# An antibody Fv against a SnoaL-like protein from Cyclobacterium

The surface we are looking at was mostly helical, with a short loop running through it. It belonged to a SnoaL-like domain-containing protein from Cyclobacterium, and it offered our antibody Fv several acidic side chains among leucines, serines and asparagines. Every structure and binding effect here was computed, and nothing was measured.

The target sequence: MKKLFTTAILALSILMIYCNDSVKPKNTANEVLDLFVSSVNDKNLDSLNAVFSSKAKIYEQGSVDDSWEHYRDGHLGKEIEEMQEMTFSVEVAESLVNKEMALLQGNYLIKGEMQGQQINSAGLVTLSMQVEEDMRKIVHLQFSRGCK

The starting binder: VH: DVQLQESGPSLVKPSQTLSLTCSVTGDSMSIGSWSWIRKFPGNRLEYMGFVTASGLALYNPSLKSRISITRDTSKNQYYLDLNSVTTEDTATYYCANRNLIYWGQGTLVTVSA VL: DIVLTQSPATLSVTPGNSVSLSCRASQSVSDSLHWYQQKSHESPRLLIKYASKLVSGIPSRFSGSGSGTDFTLSINSVETEDFGMYFCQQGSLKHWTFGGGTKLEIK

In silico complex, binder last:
């Protein structure tokens, strides 16, 4: 009798653990992308804090920021602060989405003015997302600028 | 320069829908996100929610079943609808951009029988 | 929700003196803490973003410090135009909240 009850309790504990591995996110990959793009256009770093994992890796033209905080405080923060009349867009070409992961691949376009110079940068972008707790967040962002 | 201007009724009866319009000039609503905030008597501020250029809206959870924020990019306007109001919804309502730099002048809405 | 507690509720000061206003968060907001001024019959005005970054056009007598849960707005040598309400606001979660405010008034 005791071994049967112990086995059942252990089996229930194992089932609870496996169920916890498949967390359903409260947001969709498209909502994360929308918030990412809109937050860049808003120049709003708080909204970007909400869509990025703290452990995110950001790759741009052979450089890497190994955390969201480094990217935010360095490259992205400076560009958002300094760029006038900024517009940023992403057009998704392909996506692969399940309950745990998302991979979005496409093209970006950014236009604006920085230090008196017109910016018109276009290229390729890849975003990967994971679920942290109950929210999808960007864990990998990569830009590859096109030839001018 | 960016300017925002709230418009709508100053008096709304309990159980009705409070509907406000924010008109934006000097910036295009087809880019970026736009917010509603309210200030209660006694100086308490509440962030109500925002709408993105693509029409995604995110709301304060305390309002989620009663609030709708929408936009019309062709008119460069966005809207607040707050359903089933009570006297507790009496406040000065502000529109603002997402990062809360540009604010409208605010409009007092009184909910009274 | 993240609750922001501002203290004191009212601060009386003689112009020329310096003051510090406190904002305490119920949980860490990292550096996502912003300060606003609102004078009578005006809309809020952003003073400090991200705890310590002074907004362009705001006088240098304003400064901010802190991270995590404890934040301070400092006004060095208060001027008569500085009287009014001061609010902190956190942007750490997608649901943003404001503190209850500190009224800065003439002594």
């Amino acid at each position: 009798m005791k071994k049967l009850f112990t086995t059942a309790i252990l089996a229930l504990s194992i089932l609870m653990i496996y169920c916890n591995d498949s967390v359903k996110p409260k947001n969709t990959a498209n909502e994360v992308l929308d918030l990412f793009v809109s937050s860049v256009n808003d120049k709003n770093l708080d909204s970007l804090n909400a869509v990025f994992s703290s452990k995110a890796k950001i790759y741009e033209q052979g450089s890497v920021d190994d955390s969201w905080e480094h990217y935010r405080d360095g490259h992205l923060g400076k560009e958002i602060e300094e760029m006038q009349e900024m517009t940023f867009s992403v057009e998704v070409a392909e996506s692969l989405v399940n309950k745990e992961m998302a991979l979005l691949q496409g093209n970006y376009l950014i236009k604006g003015e920085m230090q008196g110079q017109q910016i018109n940068s276009a290229g390729l972008v890849t975003l990967s997302m994971q679920v942290e707790e109950d929210m999808r967040k960007i864990v990998h962002l990569q830009f590859s600028r096109g030839c001018k | 320069d960016v300017q925002l201007q709230e418009s709508g009724p100053s008096l709304v009866k309990p159980s009705q829908t409070l509907s406000l319009t924010c008109s934006v000039t000097g910036d295009s609503m087809s880019i970026g996100s736009w917010s509603w905030i309210r200030k209660f008597p006694g100086n308490r501020l509440e962030y109500m929610g925002f709408v993105t250029a693509s029409g995604l809206a995110l709301y304060n959870p305390s309002l989620k079943s009663r609030i709708s924020i929408t936009r019309d990019t062709s008119k460069n306007q966005y809207y607040l609808d707050l359903n089933s109001v009570t006297t507790e919804d009496t406040a000065t309502y502000y529109c603002a951009n997402r990062n809360l730099i540009y604010w409208g002048q605010g409009t007092l809405v009184t909910v009274s029988a | 929700d993240i609750v922001l507690t501002q203290s004191p509720a009212t601060l009386s000061v003689t112009p020329g003196n310096s003051v510090s206003l406190s904002c305490r968060a119920s949980q860490s907001v990292s550096d996502s803490l912003h300060w606003y001024q609102q004078k009578s019959h005006e809309s809020p005005r952003l003073l400090i973003k991200y705890a310590s970054k002074l907004v362009s056009g705001i006088p240098s007598r304003f400064s901010g410090s802190g991270s995590g849960t404890d934040f301070t707005l400092s006004i060095n040598s208060v001027e008569t135009e500085d009287f009014g309400m001061y609010f902190c606001q956190q942007g750490s979660l997608k649901h943003w909240t404001f503190g209850g405010g500190t009224k800065l008034e003439i002594k």

Numbering runs sequentially along each chain and follows no antibody scheme. At the start, the heavy chain covered the target from Glu31 to Asp42, while the light chain gathered around target Asp46. Each design was built on, and compared with, the best one so far, which we will call the template.

## Heavy-chain T52S

With T52S, the complex was predicted to be much less stable. Thr52, in CDR-H2, had hydrogen-bonded to target Asp34 and rested against Ser38. Serine gave no reliable pose. It keeps the hydroxyl, so the missing methyl may have mattered for packing or for orienting that bond.

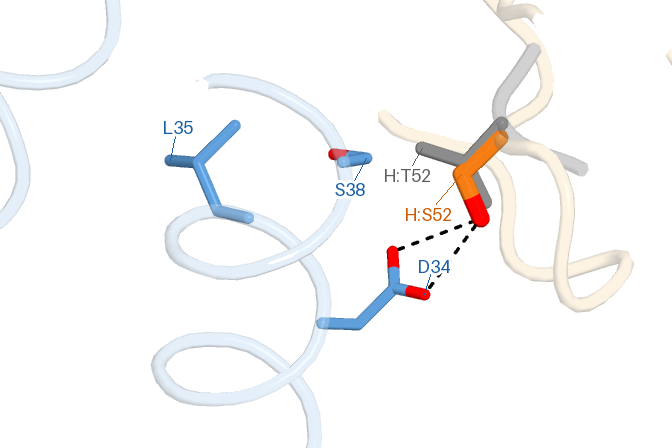
Heavy-chain T52S, with the old side chain in gray, the new in orange, and target Asp34, Leu35 and Ser38 in blue. In every panel, a dashed line is a polar contact in that particular model; the discussion ignores those that don't recur across predictions.

## Heavy-chain R98E

After R98E, predicted affinity was far lower. Arg98, in CDR-H3, had lain against target Asp42 and hydrogen-bonded to Ser47. The variant could not be placed with confidence, plausibly because it brought a negative charge next to that aspartate.

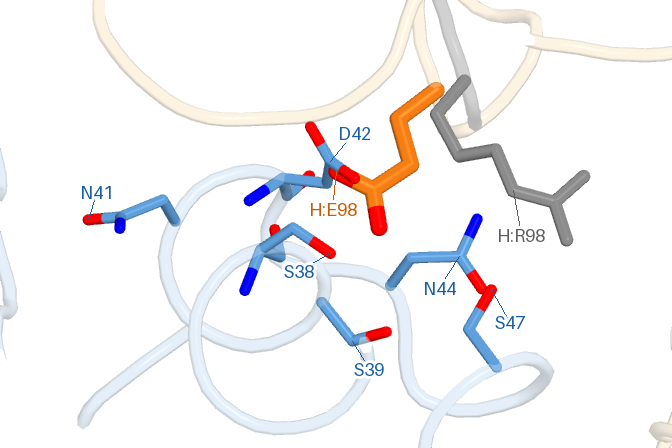
Heavy-chain R98E laid onto the template's pose, near target Asp42, Asn44 and Ser47.

## Heavy-chain T52L

With T52L, the modelled binder appeared to hold on much less tightly. Leucine touched target Asp34, Leu35 and Ser38 but could not hydrogen-bond, and heavy-chain Leu56 lost contact with Asp34. Taken with serine, this suggested that the position needed both threonine's hydroxyl and its compact, branched shape.

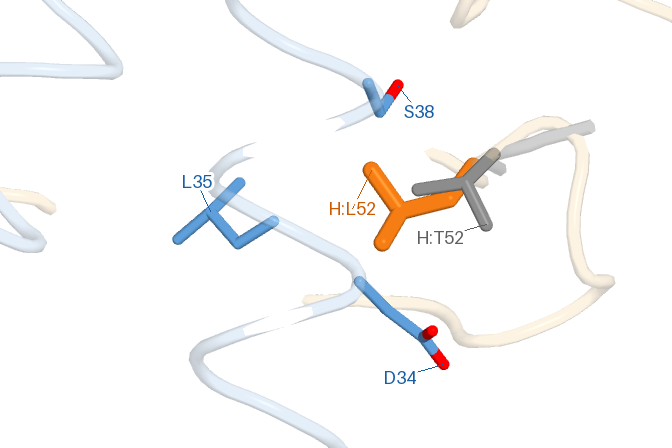
Heavy-chain T52L beside target Asp34, Leu35 and Ser38.

## Heavy-chain L56Y

Next came L56Y, which sharply diminished predicted binding. Leu56, in CDR-H2, had spanned target Glu31, Asp34 and Leu35. Tyrosine reached only Glu31, and heavy-chain Leu58 also came away from Leu35. Uncovering that hydrophobic side chain was probably the cost.

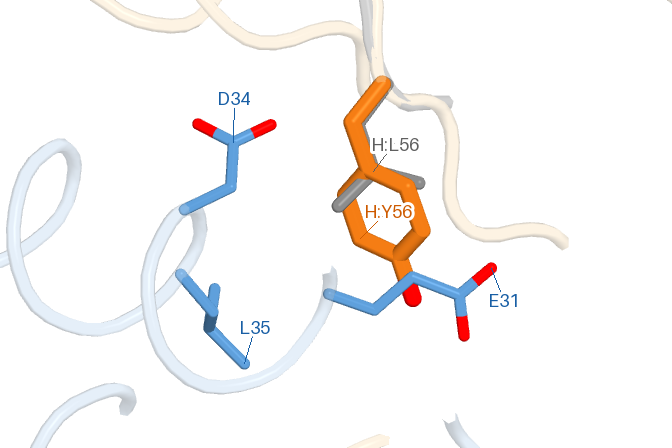
Heavy-chain L56Y beside target Glu31, Asp34 and Leu35.

## Heavy-chain F50L

Modelling F50L suggested far poorer binding. Phe50, also in CDR-H2, had pressed against target Leu35, whereas leucine made no lasting contact. The smaller side chain apparently fell short.

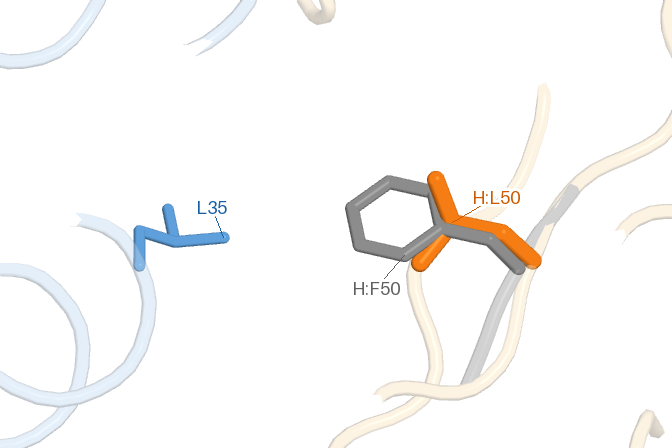
Heavy-chain F50L near target Leu35.

## Heavy-chain I31Q, L56I and R98N

Once the binder acquired I31Q, L56I and R98N, the computed complex was far less stable. Ile31, in CDR-H1, had touched target Asn41 and Thr87, so with Leu56 and Arg98, contact residues changed in all three heavy-chain loops. No dependable pose emerged, and we could not single out one substitution.

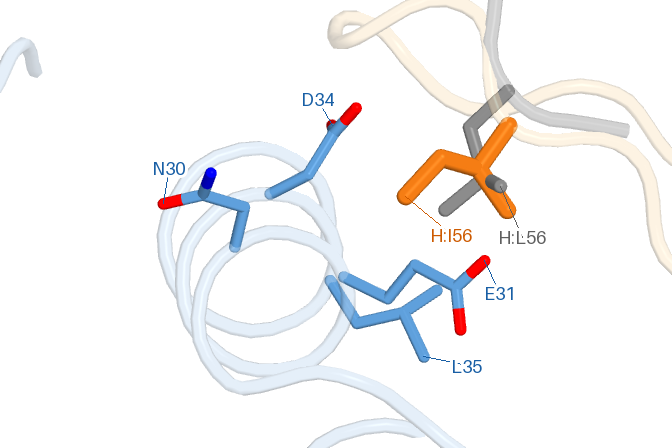
Heavy-chain L56I laid onto the template's pose, near target Glu31, Asp34 and Leu35.

## Heavy-chain S54G

After S54G, predicted affinity was higher. Ser54, in CDR-H2, had hydrogen-bonded to target Asp34. Glycine only grazed that residue, and heavy-chain Leu56 lost touch with it too. These losses did not explain the gain, though glycine may have eased the loop's turn. This design became the template.

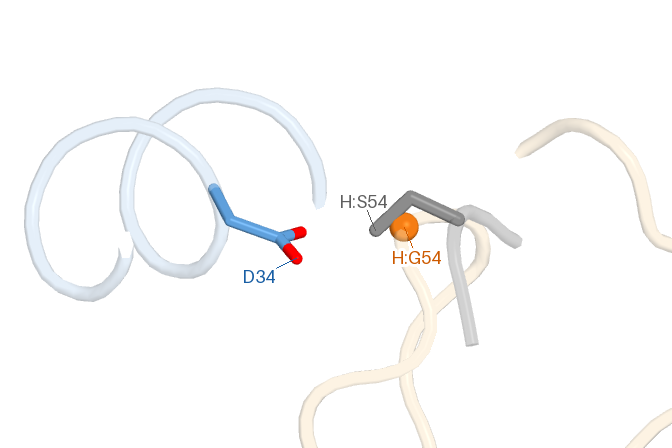
Heavy-chain S54G beside target Asp34.

## Heavy-chain R98G

With R98G, the binder was predicted to bind less tightly. In this template, Arg98 touched target Asp42 and Asn44 and hydrogen-bonded to Ser47. Glycine offered just a backbone hydrogen bond to Asn44. Heavy-chain Asn99 also lost its bond to Asn44, and light-chain Tyr50 its hold on Asp46, so arginine may have been supporting its neighbors in this setting.

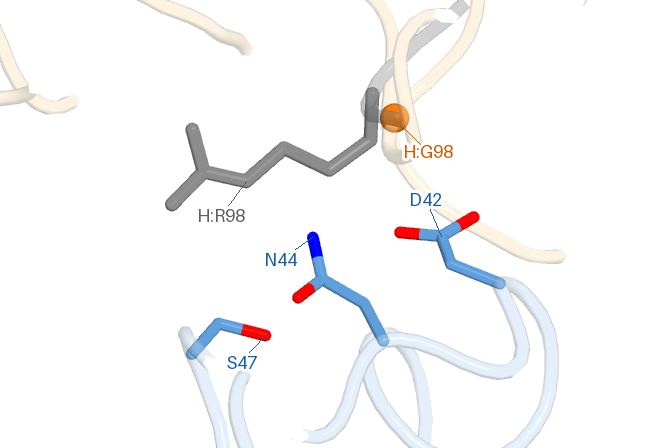
Heavy-chain R98G beside target Asp42, Asn44 and Ser47.

## Heavy-chain N99K

We then examined N99K, and computed binding was greatly diminished. Asn99, in CDR-H3, had hydrogen-bonded to target Asn44 and the backbone of Asp42. Lysine yielded no trustworthy pose. Even on this acidic surface, a positive charge seemed a poor replacement for a short, well-placed amide.

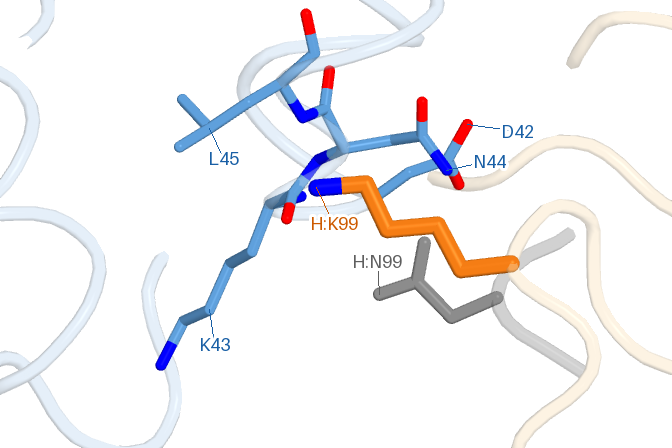
Heavy-chain N99K laid onto the template's pose, near target Asp42, Lys43, Asn44 and Leu45.

## Light-chain S30G

Modelling S30G suggested essentially unchanged binding. Neither serine nor glycine at this CDR-L1 position held a contact with the target. Heavy-chain Arg98 slipped off target Asn44 at no evident cost, and we kept the template.

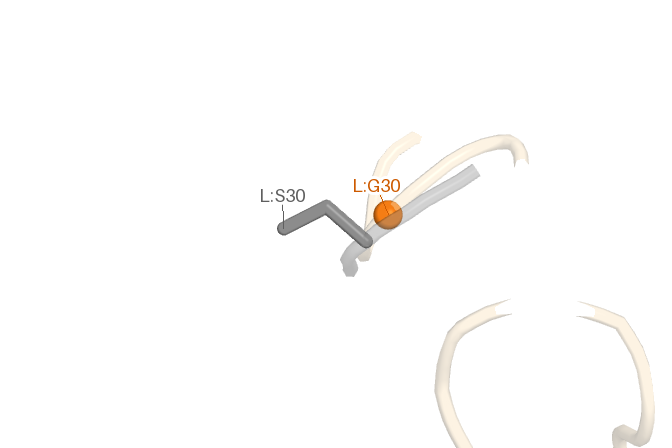
Light-chain S30G, with no target residue close enough to draw.

## Heavy-chain I31P and R98Y with light-chain G91E

Given heavy-chain I31P and R98Y and light-chain G91E, the complex was expected to be much less stable. Two contact residues changed along with Gly91, in CDR-L3, which had skimmed target Asp46. The pose was uncertain. Glutamate might have repelled Asp46, but either heavy-chain substitution could also have been responsible.

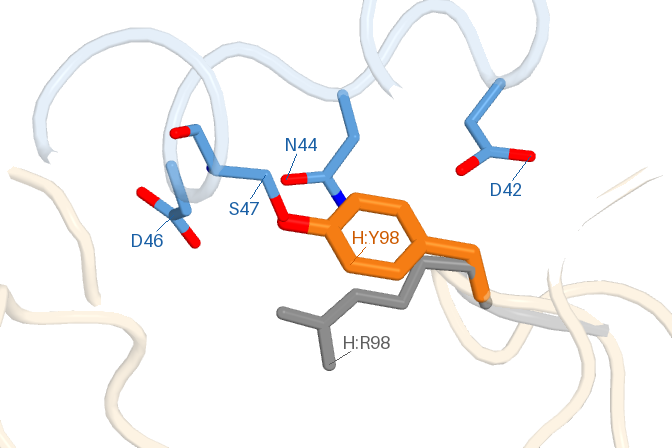
Heavy-chain R98Y laid onto the template's pose, near target Asp42, Asn44, Asp46 and Ser47.

## Light-chain V55L

After V55L, predicted affinity was about the same. Neither side chain at this CDR-L2 position engaged the target. Heavy-chain Arg98 again lost its contact with target Asn44, and the template stayed.

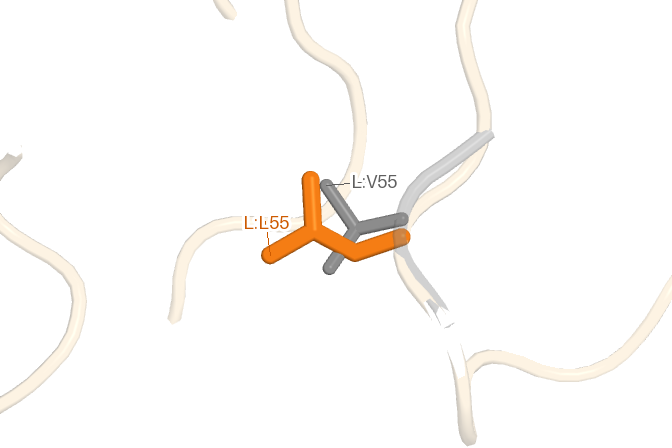
Light-chain V55L, with no target residue near enough to show.

## Light-chain H95R

With H95R, the binder appeared to bind more tightly in the model. Neither histidine nor arginine at this CDR-L3 position made steady contact, so the effect was presumably indirect. Heavy-chain Arg98 gained hydrogen bonds to target Ser38 and Ser39, and heavy-chain Leu56 returned to Asp34.

There were losses too: heavy-chain Ile31 left target Asn41, light-chain Lys49 lost its salt bridge to Glu81, and light-chain Tyr50 its bond to the Asp46 backbone. We carried H95R forward.

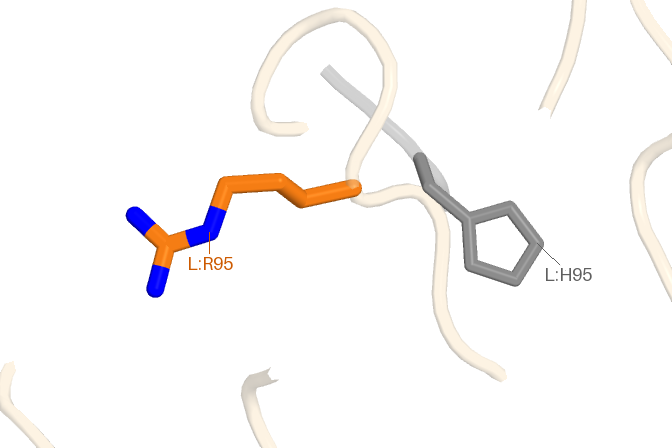
Light-chain H95R, with no target residue within drawing range.

## Heavy-chain G55T and N99V with light-chain Y50R

Here we examined heavy-chain G55T and N99V with light-chain Y50R, and predicted binding fell steeply. Position 55 still only brushed target Asp34. Val99 touched Asp42 and Asn44 without asparagine's hydrogen bonds, and Arg50, in CDR-L2, touched Leu45 without tyrosine's bond to its backbone. Heavy-chain Ile31 regained Asn41. The missing hydrogen bonds were a likely cause, although no substitution was isolated.

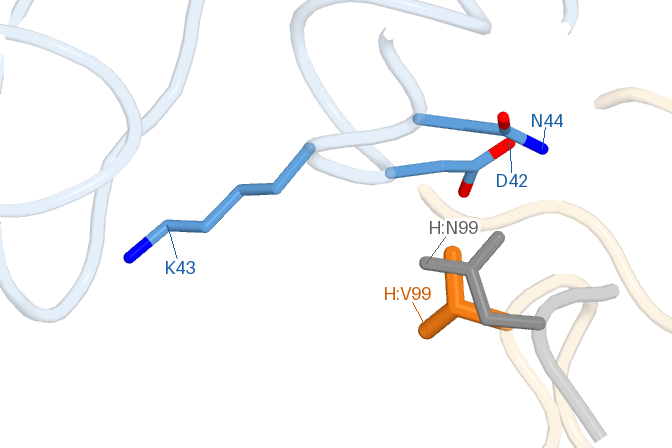
Heavy-chain N99V beside target Asp42, Lys43 and Asn44.

## Heavy-chain R98G with light-chain K94E and W96I

Modelling heavy-chain R98G with light-chain K94E and W96I suggested better binding. Arg98 had by now formed a salt bridge to target Asp42 and hydrogen bonds to Ser38, Ser39 and Ser47, all traded for one backbone bond to Asn44. The two CDR-L3 positions had no steady target contact in either the template or the variant.

Elsewhere, heavy-chain Ile31 regained target Asn41, heavy-chain Thr52 settled against Asp34, and light-chain Lys49 recovered Glu81. Heavy-chain Leu56 left Asp34, and Asn99 lost its bond to Asn44. Since R98G alone had hurt an earlier template, the gain probably depended on the altered CDR-L3, but no single substitution could take the credit. All three entered the template.

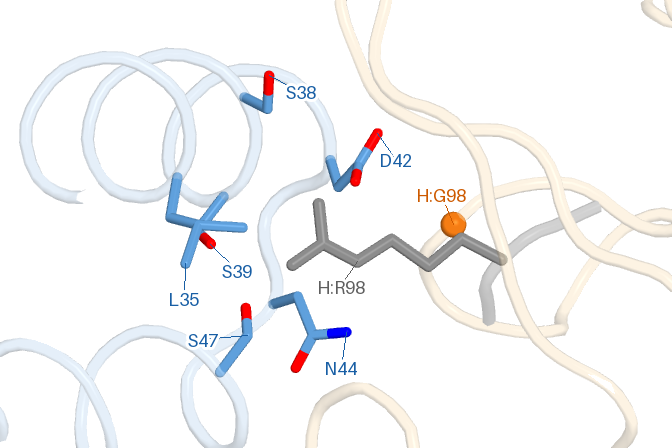
Heavy-chain R98G near target Ser38, Ser39, Asp42, Asn44 and Ser47.

## Heavy-chain L56F

With L56F, the computed complex was about as stable as before. Like leucine, phenylalanine touched target Glu31 and Leu35. Tyrosine had lost Leu35, though in a different template, which suggested that covering this residue mattered more than avoiding a ring. We kept leucine.

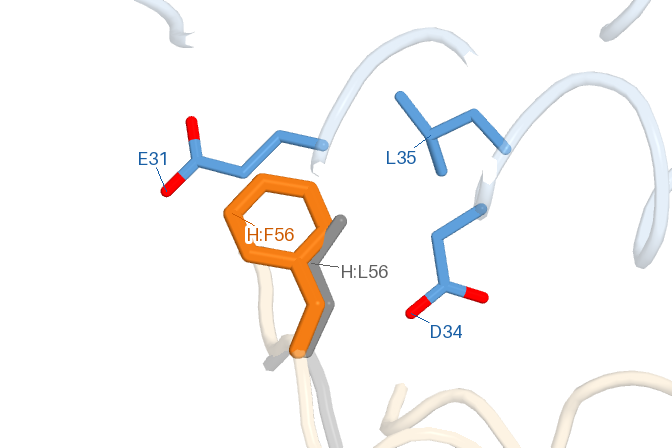
Heavy-chain L56F beside target Glu31, Asp34 and Leu35.

## Heavy-chain S30N

After S30N, predicted affinity was much the same. Neither serine nor asparagine at this CDR-H1 position made lasting contact with the target, and the template stood.

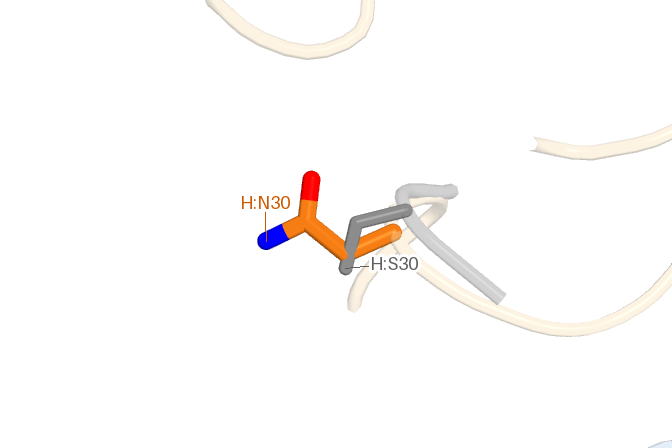
Heavy-chain S30N, with no target residue close enough to draw.

## What this target wanted

The best design carried heavy-chain S54G and R98G with light-chain K94E, H95R and W96I. It was predicted to bind far better than the start, with a confidently modelled interface.

Its sequence: VH: DVQLQESGPSLVKPSQTLSLTCSVTGDSMSIGSWSWIRKFPGNRLEYMGFVTAGGLALYNPSLKSRISITRDTSKNQYYLDLNSVTTEDTATYYCANGNLIYWGQGTLVTVSA VL: DIVLTQSPATLSVTPGNSVSLSCRASQSVSDSLHWYQQKSHESPRLLIKYASKLVSGIPSRFSGSGSGTDFTLSINSVETEDFGMYFCQQGSLERITFGGGTKLEIK

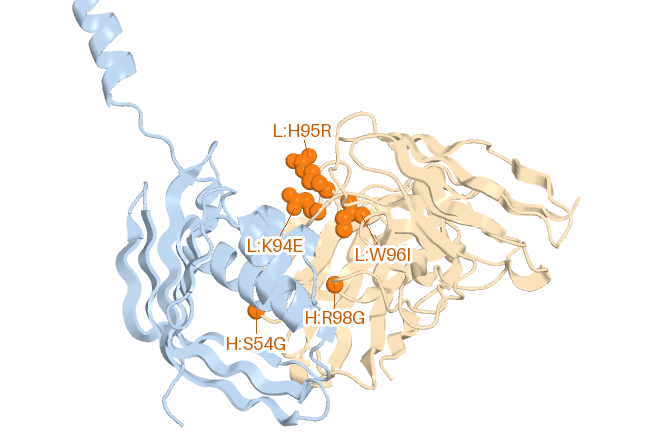
The whole final complex, with the target pale blue, the binder pale orange and side chains that differ from the start as orange spheres.

The predictions favored hydrophobic cover for target Leu35: phenylalanine at heavy-chain 50, leucine or phenylalanine at 56, and the untested Leu58. Light-chain Leu93 joined them in the final model. For the polar surface, they favored short hydrogen-bonding side chains, with heavy-chain Thr52 at target Asp34 and Asn99 at the Asp42 backbone. Glycine was preferred to serine at heavy-chain 54, while glycine at 98 came out ahead only alongside the remodelled CDR-L3.

Other contacts persisted without being tested singly. Heavy-chain Ser33 bonded to target Asp42, and Ile31 lay against Asn41 and Thr87. On the light chain, Ser32 and His34 bonded to target Asp46, Tyr50 to the Leu45 backbone, and framework Lys49 paired with Glu81.

The predictions argued against uncovering target Leu35, and on the heavy chain against serine or leucine at 52, glutamate at 98 and lysine at 99.